# Minibinder substitutions against Abitram

The binding site on Protein Abitram from Panpulmonata posed a problem of mixed chemistry. Its strands placed greasy side chains beside acids, bases and amides, with helices and loops around the edge. A binder had to cover the nonpolar parts without depriving the polar groups of partners.

Target sequence: MIELEVSNTNIQHMDNLQKMRPPSVIDRYFKKRFKTDVQNKTGEDQLILTHSNRVCVVCIADSHPLIREGKIATKVSFEDKGWNRLDNKFSGKSKRGAQWLDSQAPLCQVTCSDGSLYTLVCCIKGQLIEVNERLLQKPHLITEKPCGEGYLGVLLPGLKWYEREMQKLKSEEEYQSILESRENNLT

Starting binder sequence: MSINEEEEVKVKLIIEENGEKKEIEVEGKLKVLKEENEEKVLIKLVIEYKGKEYLFYEIIEKSALKSGEIKLTSVIGGDESVIIERVLIRI

The two are predicted to dock like this:
Amino acid sequence: MIELEVSNTNIQHMDNLQKMRPPSVIDRYFKKRFKTDVQNKTGEDQLILTHSNRVCVVCIADSHPLIREGKIATKVSFEDKGWNRLDNKFSGKSKRGAQWLDSQAPLCQVTCSDGSLYTLVCCIKGQLIEVNERLLQKPHLITEKPCGEGYLGVLLPGLKWYEREMQKLKSEEEYQSILESRENNLT
Amino acid sequence: MSINEEEEVKVKLIIEENGEKKEIEVEGKLKVLKEENEEKVLIKLVIEYKGKEYLFYEIIEKSALKSGEIKLTSVIGGDESVIIERVLIRI
């Protein structure tokens, strides 16, 4: 018996192949790594864009509840009690050095219109270069362009531990397997 | 150039837009963010093209700052329809 859904299945496969976009800025310049279930909260995943020069760009992942649940970000804050990522400077004359953060350190907090609050972390151990201050005035960018104009911040891992930090993060293939596993468990 | 001091620089972009390779010159703001070691620095370059901001973070040789031609290999932001192939900074 031939399944009538065969054509729909084939269409879905063709749609997925045809939806493979031309290389975006991200695909042209970066490799993707993922940190899953941030702060032990299932599905609160983040994306780290990596480059051979060791610069890492921290984002949210498309599967993050902020995006998946259609949240409206109304405020992004780079400070809370005990930490302030806006107060971060490199300088020979500065009395304050750049912050060295571990992978679990908070990077920012996102407040949504429905009152939801999400904490996003650095994902990778390294020196904080800076945060995306545009999000202070345009918080909606975090969900509308999560790895474009809505990136969270830039970190520089130390040379000695860079490879070890990369090994702690999920590859794109590993992450896709995790997403598929989550969908099967939900059904 | 002093750390965290912003300098206006001329930037030559080699881009692809609408299937056409173009060479354009824009103004940019260059900053040395930190000294990585005796030979290398971390820089930030910000340019604007057609109302969109492009940001570059790169670790480069200090000698590249003196030669006046710096090639950048990563970019954040900007318009996805513009492919940045090469960025040359004249200091």

All structures and binding outcomes here were computed, not measured. The starting 91-residue minibinder met the target mainly through its strands and a loop. Each mutant was made from the best design so far, called the parent, and compared with it.

## 1. E58Q

After E58Q, the binder was predicted to hold the target about as tightly as the parent did. On binder strand 4, the glutamate had hydrogen-bonded to target N53, which the glutamine only grazed in a shifted pose. That bond appeared dispensable here, and the substitution was not kept.

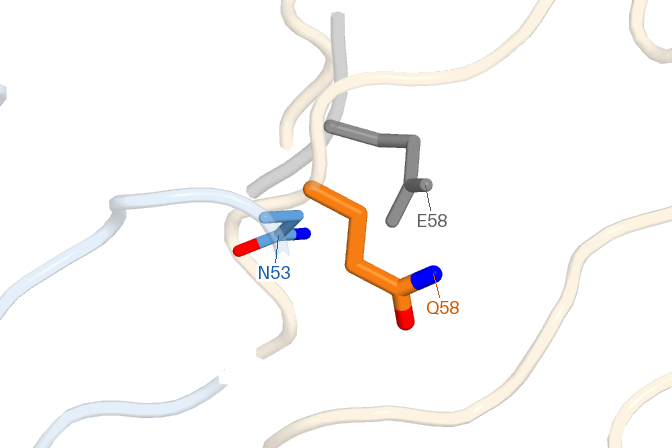
E58Q beside target N53, with the old side chain gray, the new one orange and target residues blue. Only one of the repeated predictions is pictured each time, with dashes for its possible hydrogen bonds; only those that persist from model to model count as bonds in the text.

## 2. K52Y and E80D

With the parent as the baseline, K52Y with E80D left predicted affinity about level. The strand 4 tyrosine removed a positive charge near target K145 but found no stable partner. In the loop, E80 had skimmed target R28, whereas D80 lay against target S24 and hydrogen-bonded with the backbone at V25 and R28. The added contacts brought no net benefit, and the parent stayed.

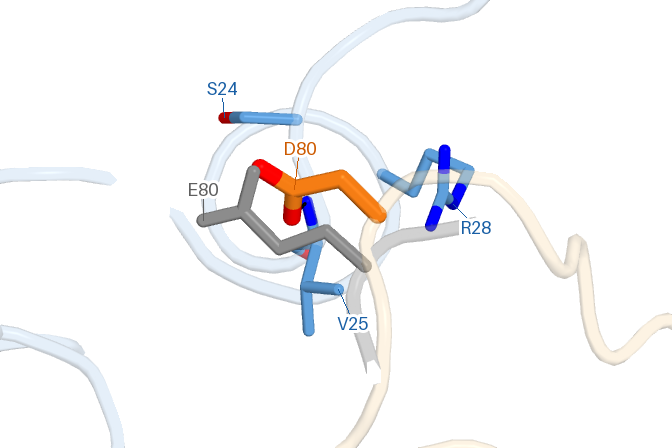
E80D with target S24, V25 and R28.

## 3. L42F

L42F was predicted to be affinity-neutral. The strand 3 leucine had rested on target I129, and the larger ring also reached target V55 and F90. However, the pose moved and binder I59 left target L156, so one hydrophobic contact may have been traded for others. The leucine was retained.

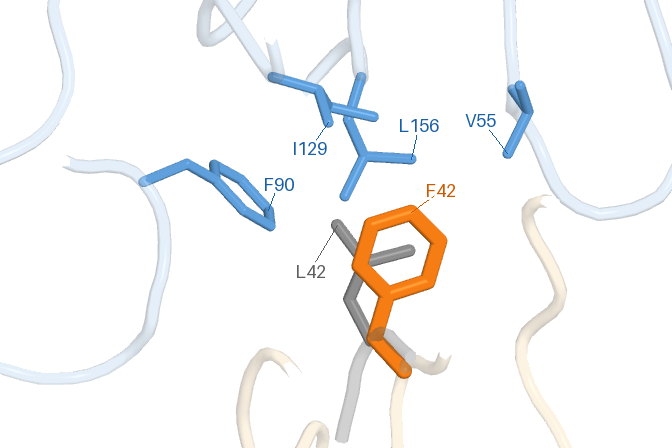
L42F among target V55, F90, I129 and L156.

## 4. I83E

With I83E, the modelled grip on the target was much like the parent's. On strand 5, the isoleucine had leaned on target R28. The glutamate settled against target S24 and V25 in a shifted pose, without forming a salt bridge to the arginine. The position seemed tolerant of charge, but the change was not adopted.

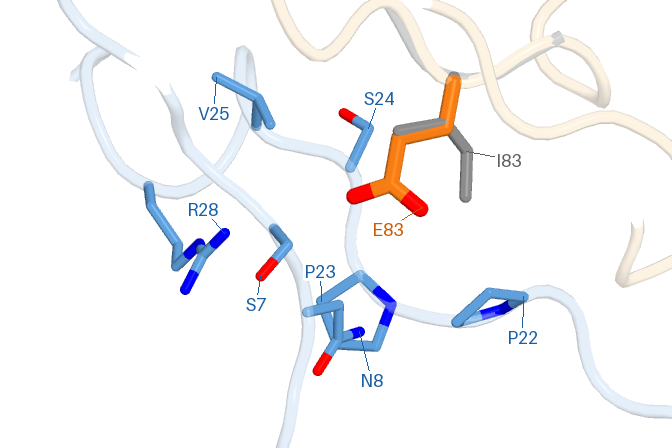
I83E near target S24, V25 and R28, with the old binder laid onto the new pose.

## 5. Y57R

Relative to the parent, Y57R lowered predicted affinity. The strand 4 tyrosine had covered target V55, I129, E130 and V154 while hydrogen-bonding to E130. Arginine formed a salt bridge with E130 and still met V154, but lost V55 and I129. A flexible, charged chain probably suited this partly greasy surface less well than a ring. The mutant was discarded.

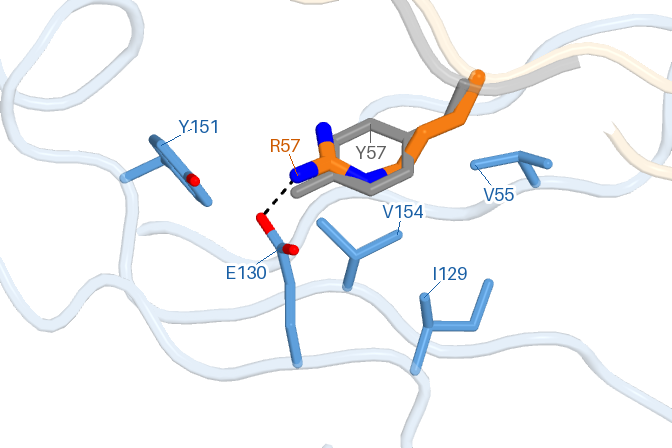
Y57R with target V55, I129, E130, Y151 and V154.

## 6. L42Y and K52R

The L42Y and K52R pair was computed to be affinity-neutral. Binder Y42 exchanged target I129 for V55 and L156 and hydrogen-bonded to the target backbone at N53, while binder I59 again lost L156. Binder R52 gained a salt bridge to target E149 but remained near the like charge of K145. Gains and losses may have cancelled, and neither substitution was kept.

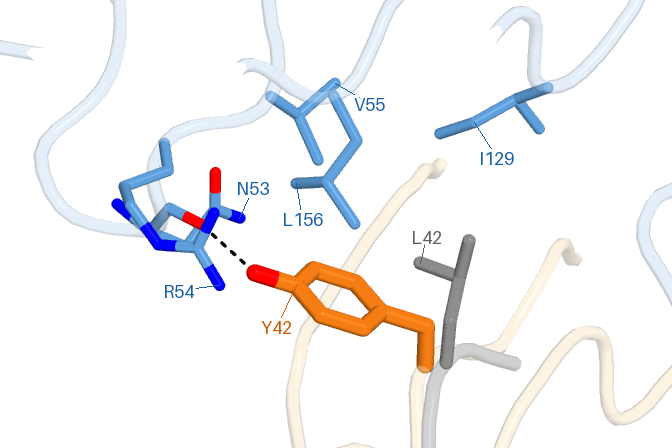
L42Y with target N53, R54, V55, I129 and L156.

## 7. K44Y and V75Y

After K44Y and V75Y, the binder was expected to hold on more loosely than the parent. On strand 3, the tyrosine gave up the lysine's packing and salt bridge with target E130 for a hydrogen bond to target R134. In the loop, Y75 only brushed target Y29 and F30, doing little more than the valine had. The lost charge pair was a plausible cause, though the two effects could not be separated. Both were dropped.

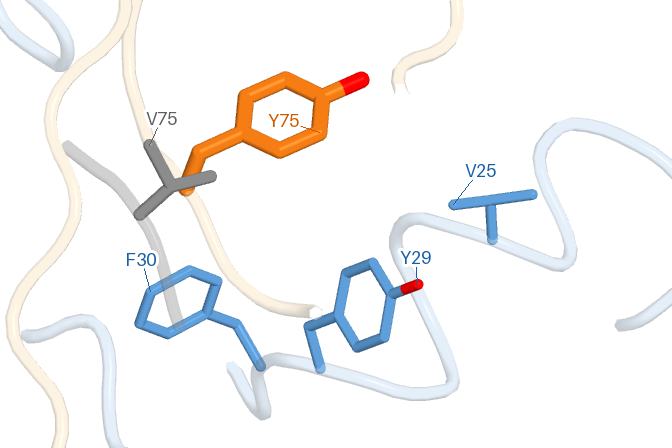
V75Y near target V25, Y29 and F30.

## 8. L55K and Y57H

Against the parent, L55K with Y57H raised predicted affinity. Binder L55, on strand 4, had scarcely reached target Y151. The lysine hydrogen-bonded to it and formed a salt bridge with target E130.

Binder H57 let go of target I129 but kept the tyrosine's packing on V55, E130 and V154 and its hydrogen bond to E130. It also gained a backbone hydrogen bond with target N53 as the pose shifted. The pair seemed to satisfy more polar groups while keeping a ring on the greasy patch. Neither substitution could be credited alone, and both entered the new parent.

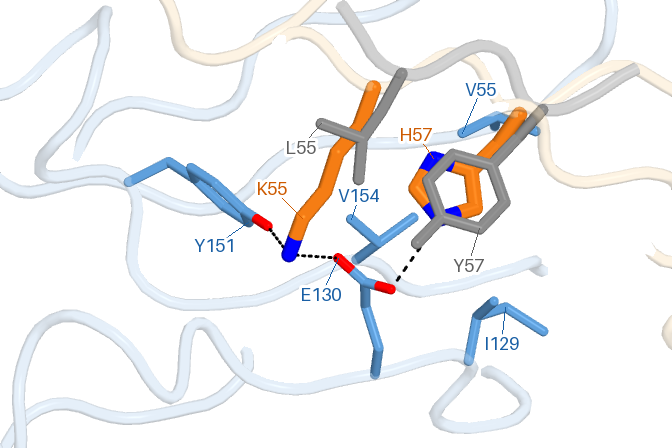
L55K and Y57H with target V55, I129, E130, Y151 and V154.

## 9. E58D

E58D was predicted to be affinity-enhancing. In this parent, binder E58 made only glancing contact with target H51 and N53. Aspartate hydrogen-bonded to N53, and in the adjusted pose binder E80 gained a hydrogen bond to the target backbone at G148. The shorter chain may have placed its acceptor better than glutamate, or the equally long glutamine tried in the earlier background. This mutant became the parent.

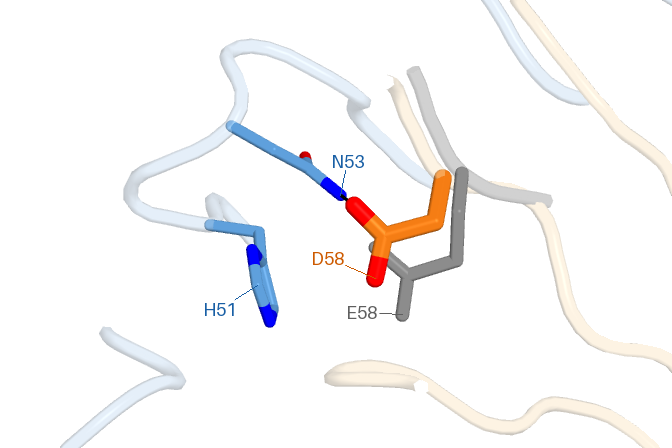
E58D with target H51 and N53.

## 10. K71R

Carrying K71R, the binder had about the same predicted hold as the parent. Neither lysine nor arginine at this loop position made lasting contact with the target, consistent with a swap that preserved charge and changed little else. It was not carried forward.

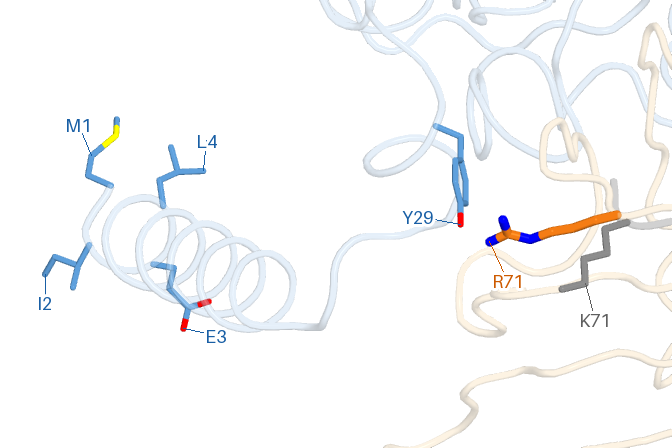
K71R with target M1, I2, E3, L4 and Y29.

## 11. L33A and R86K

Compared with the parent, L33A with R86K reduced computed affinity. On strand 2, the leucine had lightly touched target F90 and I129, and the alanine sat against F90 in a shifted pose. Position 86, on strand 5, had no persistent target contact before or after. The contacts did not explain the decline, and the pair was set aside.

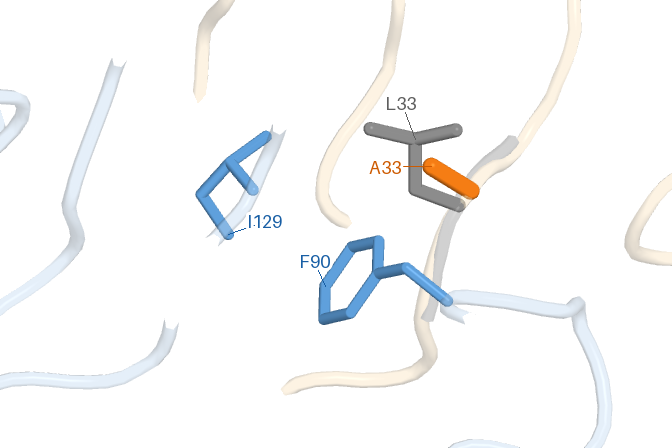
L33A with target F90 and I129.

## 12. I59W

I59W was modelled as affinity-reducing. The strand 4 isoleucine had packed against target L156. Tryptophan kept that contact and added packing and a hydrogen bond at target N53. Yet the pose moved, pulling binder L42 off target I129 and loosening binder H57's packing on target E130 and V154. The bulky ring probably cost its neighbours more than it gained, so isoleucine stayed.

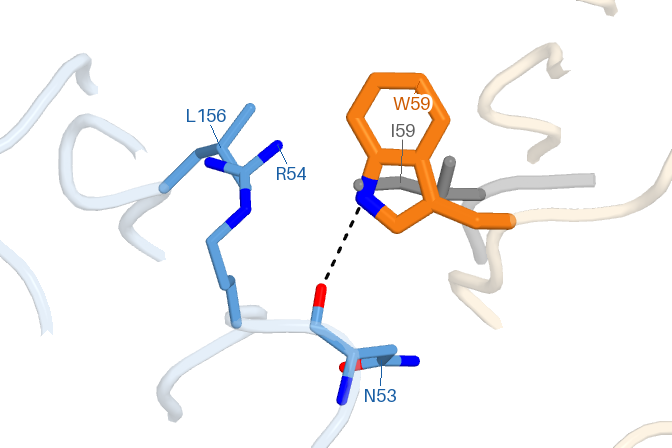
I59W with target N53, R54 and L156.

## 13. K44Y and D79N

After K44Y and D79N, the predicted hold was weaker than the parent's. Binder Y44 only grazed target E130, where lysine had made a salt bridge. Loop position 79 had no stable partner in either form, but neighbouring E80 lost its hydrogen bond to target G148. Both mutants containing K44Y had declined, which suggested that the lysine mattered, although it was never changed alone. The parent was retained.

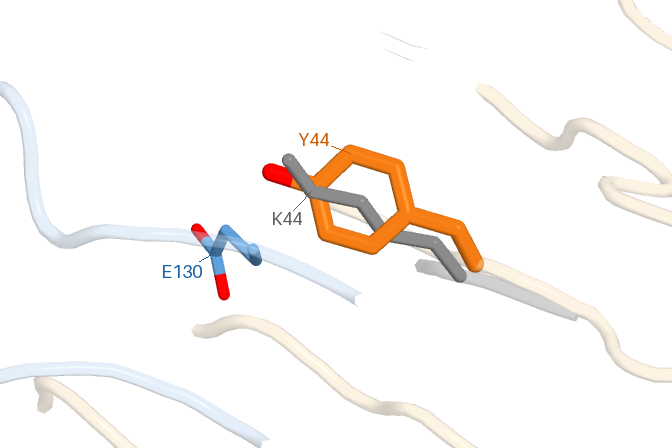
K44Y beside target E130.

## 14. S81T

Taking the parent as the baseline, S81T kept predicted affinity about where it was. Neither residue at this loop position engaged the target consistently, so the extra methyl group apparently had nothing to cover. Serine was kept.

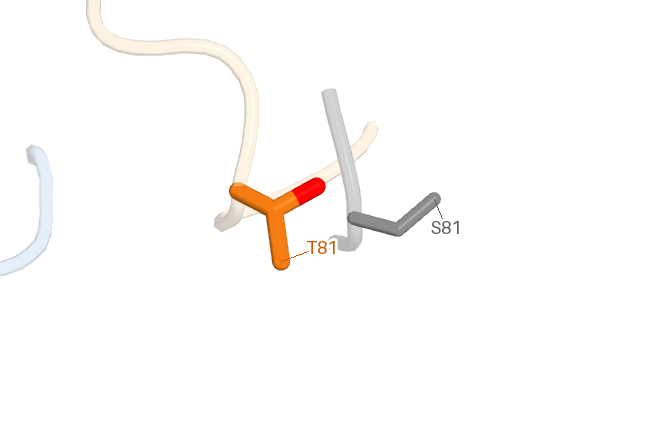
S81T, with no target residue close enough to be drawn.

## 15. E69Y and I84V

Together, E69Y and I84V were predicted to be affinity-neutral. Loop position 69 found no regular partner either way. On strand 5, V84 just reached target Y29, where I84 had no lasting contact. The pose shifted and binder E80 lost its bond to target G148 without evident cost, so that bond alone seemed not to be decisive. Neither substitution was adopted.

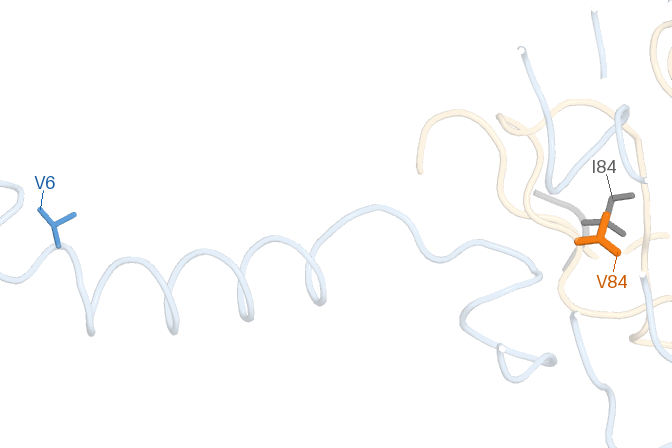
I84V with target V6.

## 16. I83L

After I83L, the binder was expected to hold on about as firmly as the parent. The strand 5 isoleucine had no stable contact in this background, while leucine lay against target S24 and V25. As with glutamate earlier, reaching these residues from position 83 brought no clear gain, and the parent stood.

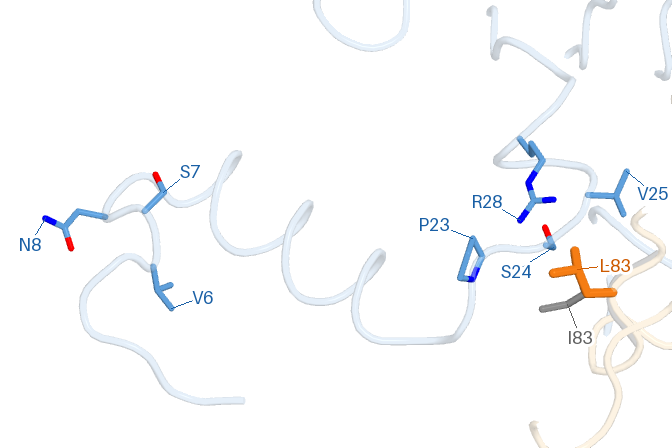
I83L near target S24, V25 and R28.

## 17. D79S and S81P

Set against the parent, D79S with S81P lowered predicted affinity. Binder S79 packed against and hydrogen-bonded to target E149, whereas the aspartate had no steady partner. Position 81 still had none. The pose shifted, and binder E80 lost its bond to target G148. Proline may have constrained the loop unfavorably, but the contacts did not settle the cause. Both were dropped.

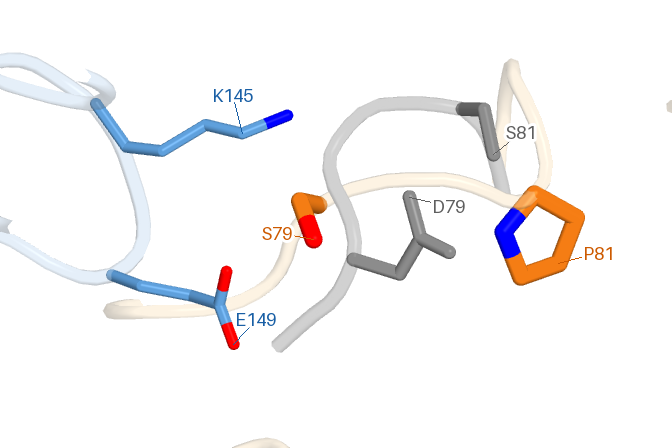
D79S and S81P with target K145 and E149.

## 18. V75Q

V75Q was computed to be affinity-enhancing. The loop valine had hardly touched target F30, while glutamine packed against target V25. Nearby, binder G77 gained a backbone hydrogen bond to target R134 and binder E80 met target I26, although binder K55 came close to the like charge of R134. A longer, flexible side chain may have helped the loop settle on the target. The substitution was kept.

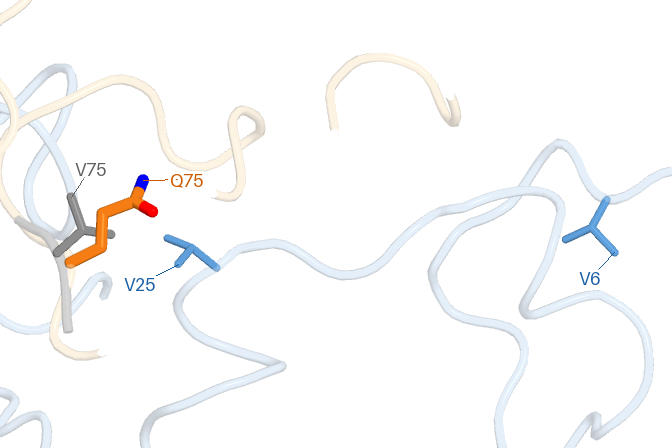
V75Q with target V6 and V25.

## The resulting design

The best design carried L55K, Y57H, E58D and V75Q. It was predicted to bind far better than the starting binder, with a confidently modelled interface.

Final binder sequence: MSINEEEEVKVKLIIEENGEKKEIEVEGKLKVLKEENEEKVLIKLVIEYKGKEYKFHDIIEKSALKSGEIKLTSQIGGDESVIIERVLIRI

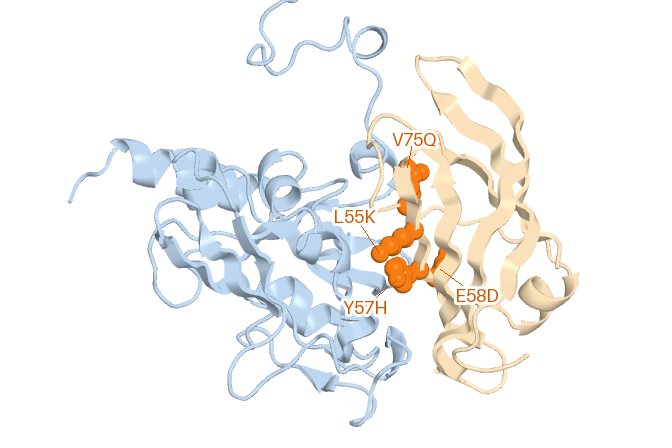
The whole final complex, with the target pale blue, the binder pale orange and side chains that differ from the start as orange spheres.

## What the target wanted

The predictions favored an interface built around binder strand 4. Position 57 suited a ring able to cover target V55 and V154 while hydrogen-bonding to E130. Lysines at binder positions 44 and 55 supplied opposite charges for that glutamate, though neither was tested alone. A short acid at binder position 58 suited target N53.

Medium aliphatic side chains were sufficient at binder positions 42 and 59, against target I129 and L156. In the loop, the models favored glutamine at position 75 against target V25, beside binder I76 on target F30, V57 and Y151. Further salt bridges joined binder E36 to target R54, binder E53 to target R134, and binder E16 and E85 to target R28.

The predictions argued against arginine at binder position 57 and tryptophan at 59 and, less certainly, against tyrosine at 44, alanine at 33 and proline at 81. Substitutions at 71 and 83 offered little. New contacts were not enough in themselves, and the models favored those that left the packing around binder position 57 largely intact.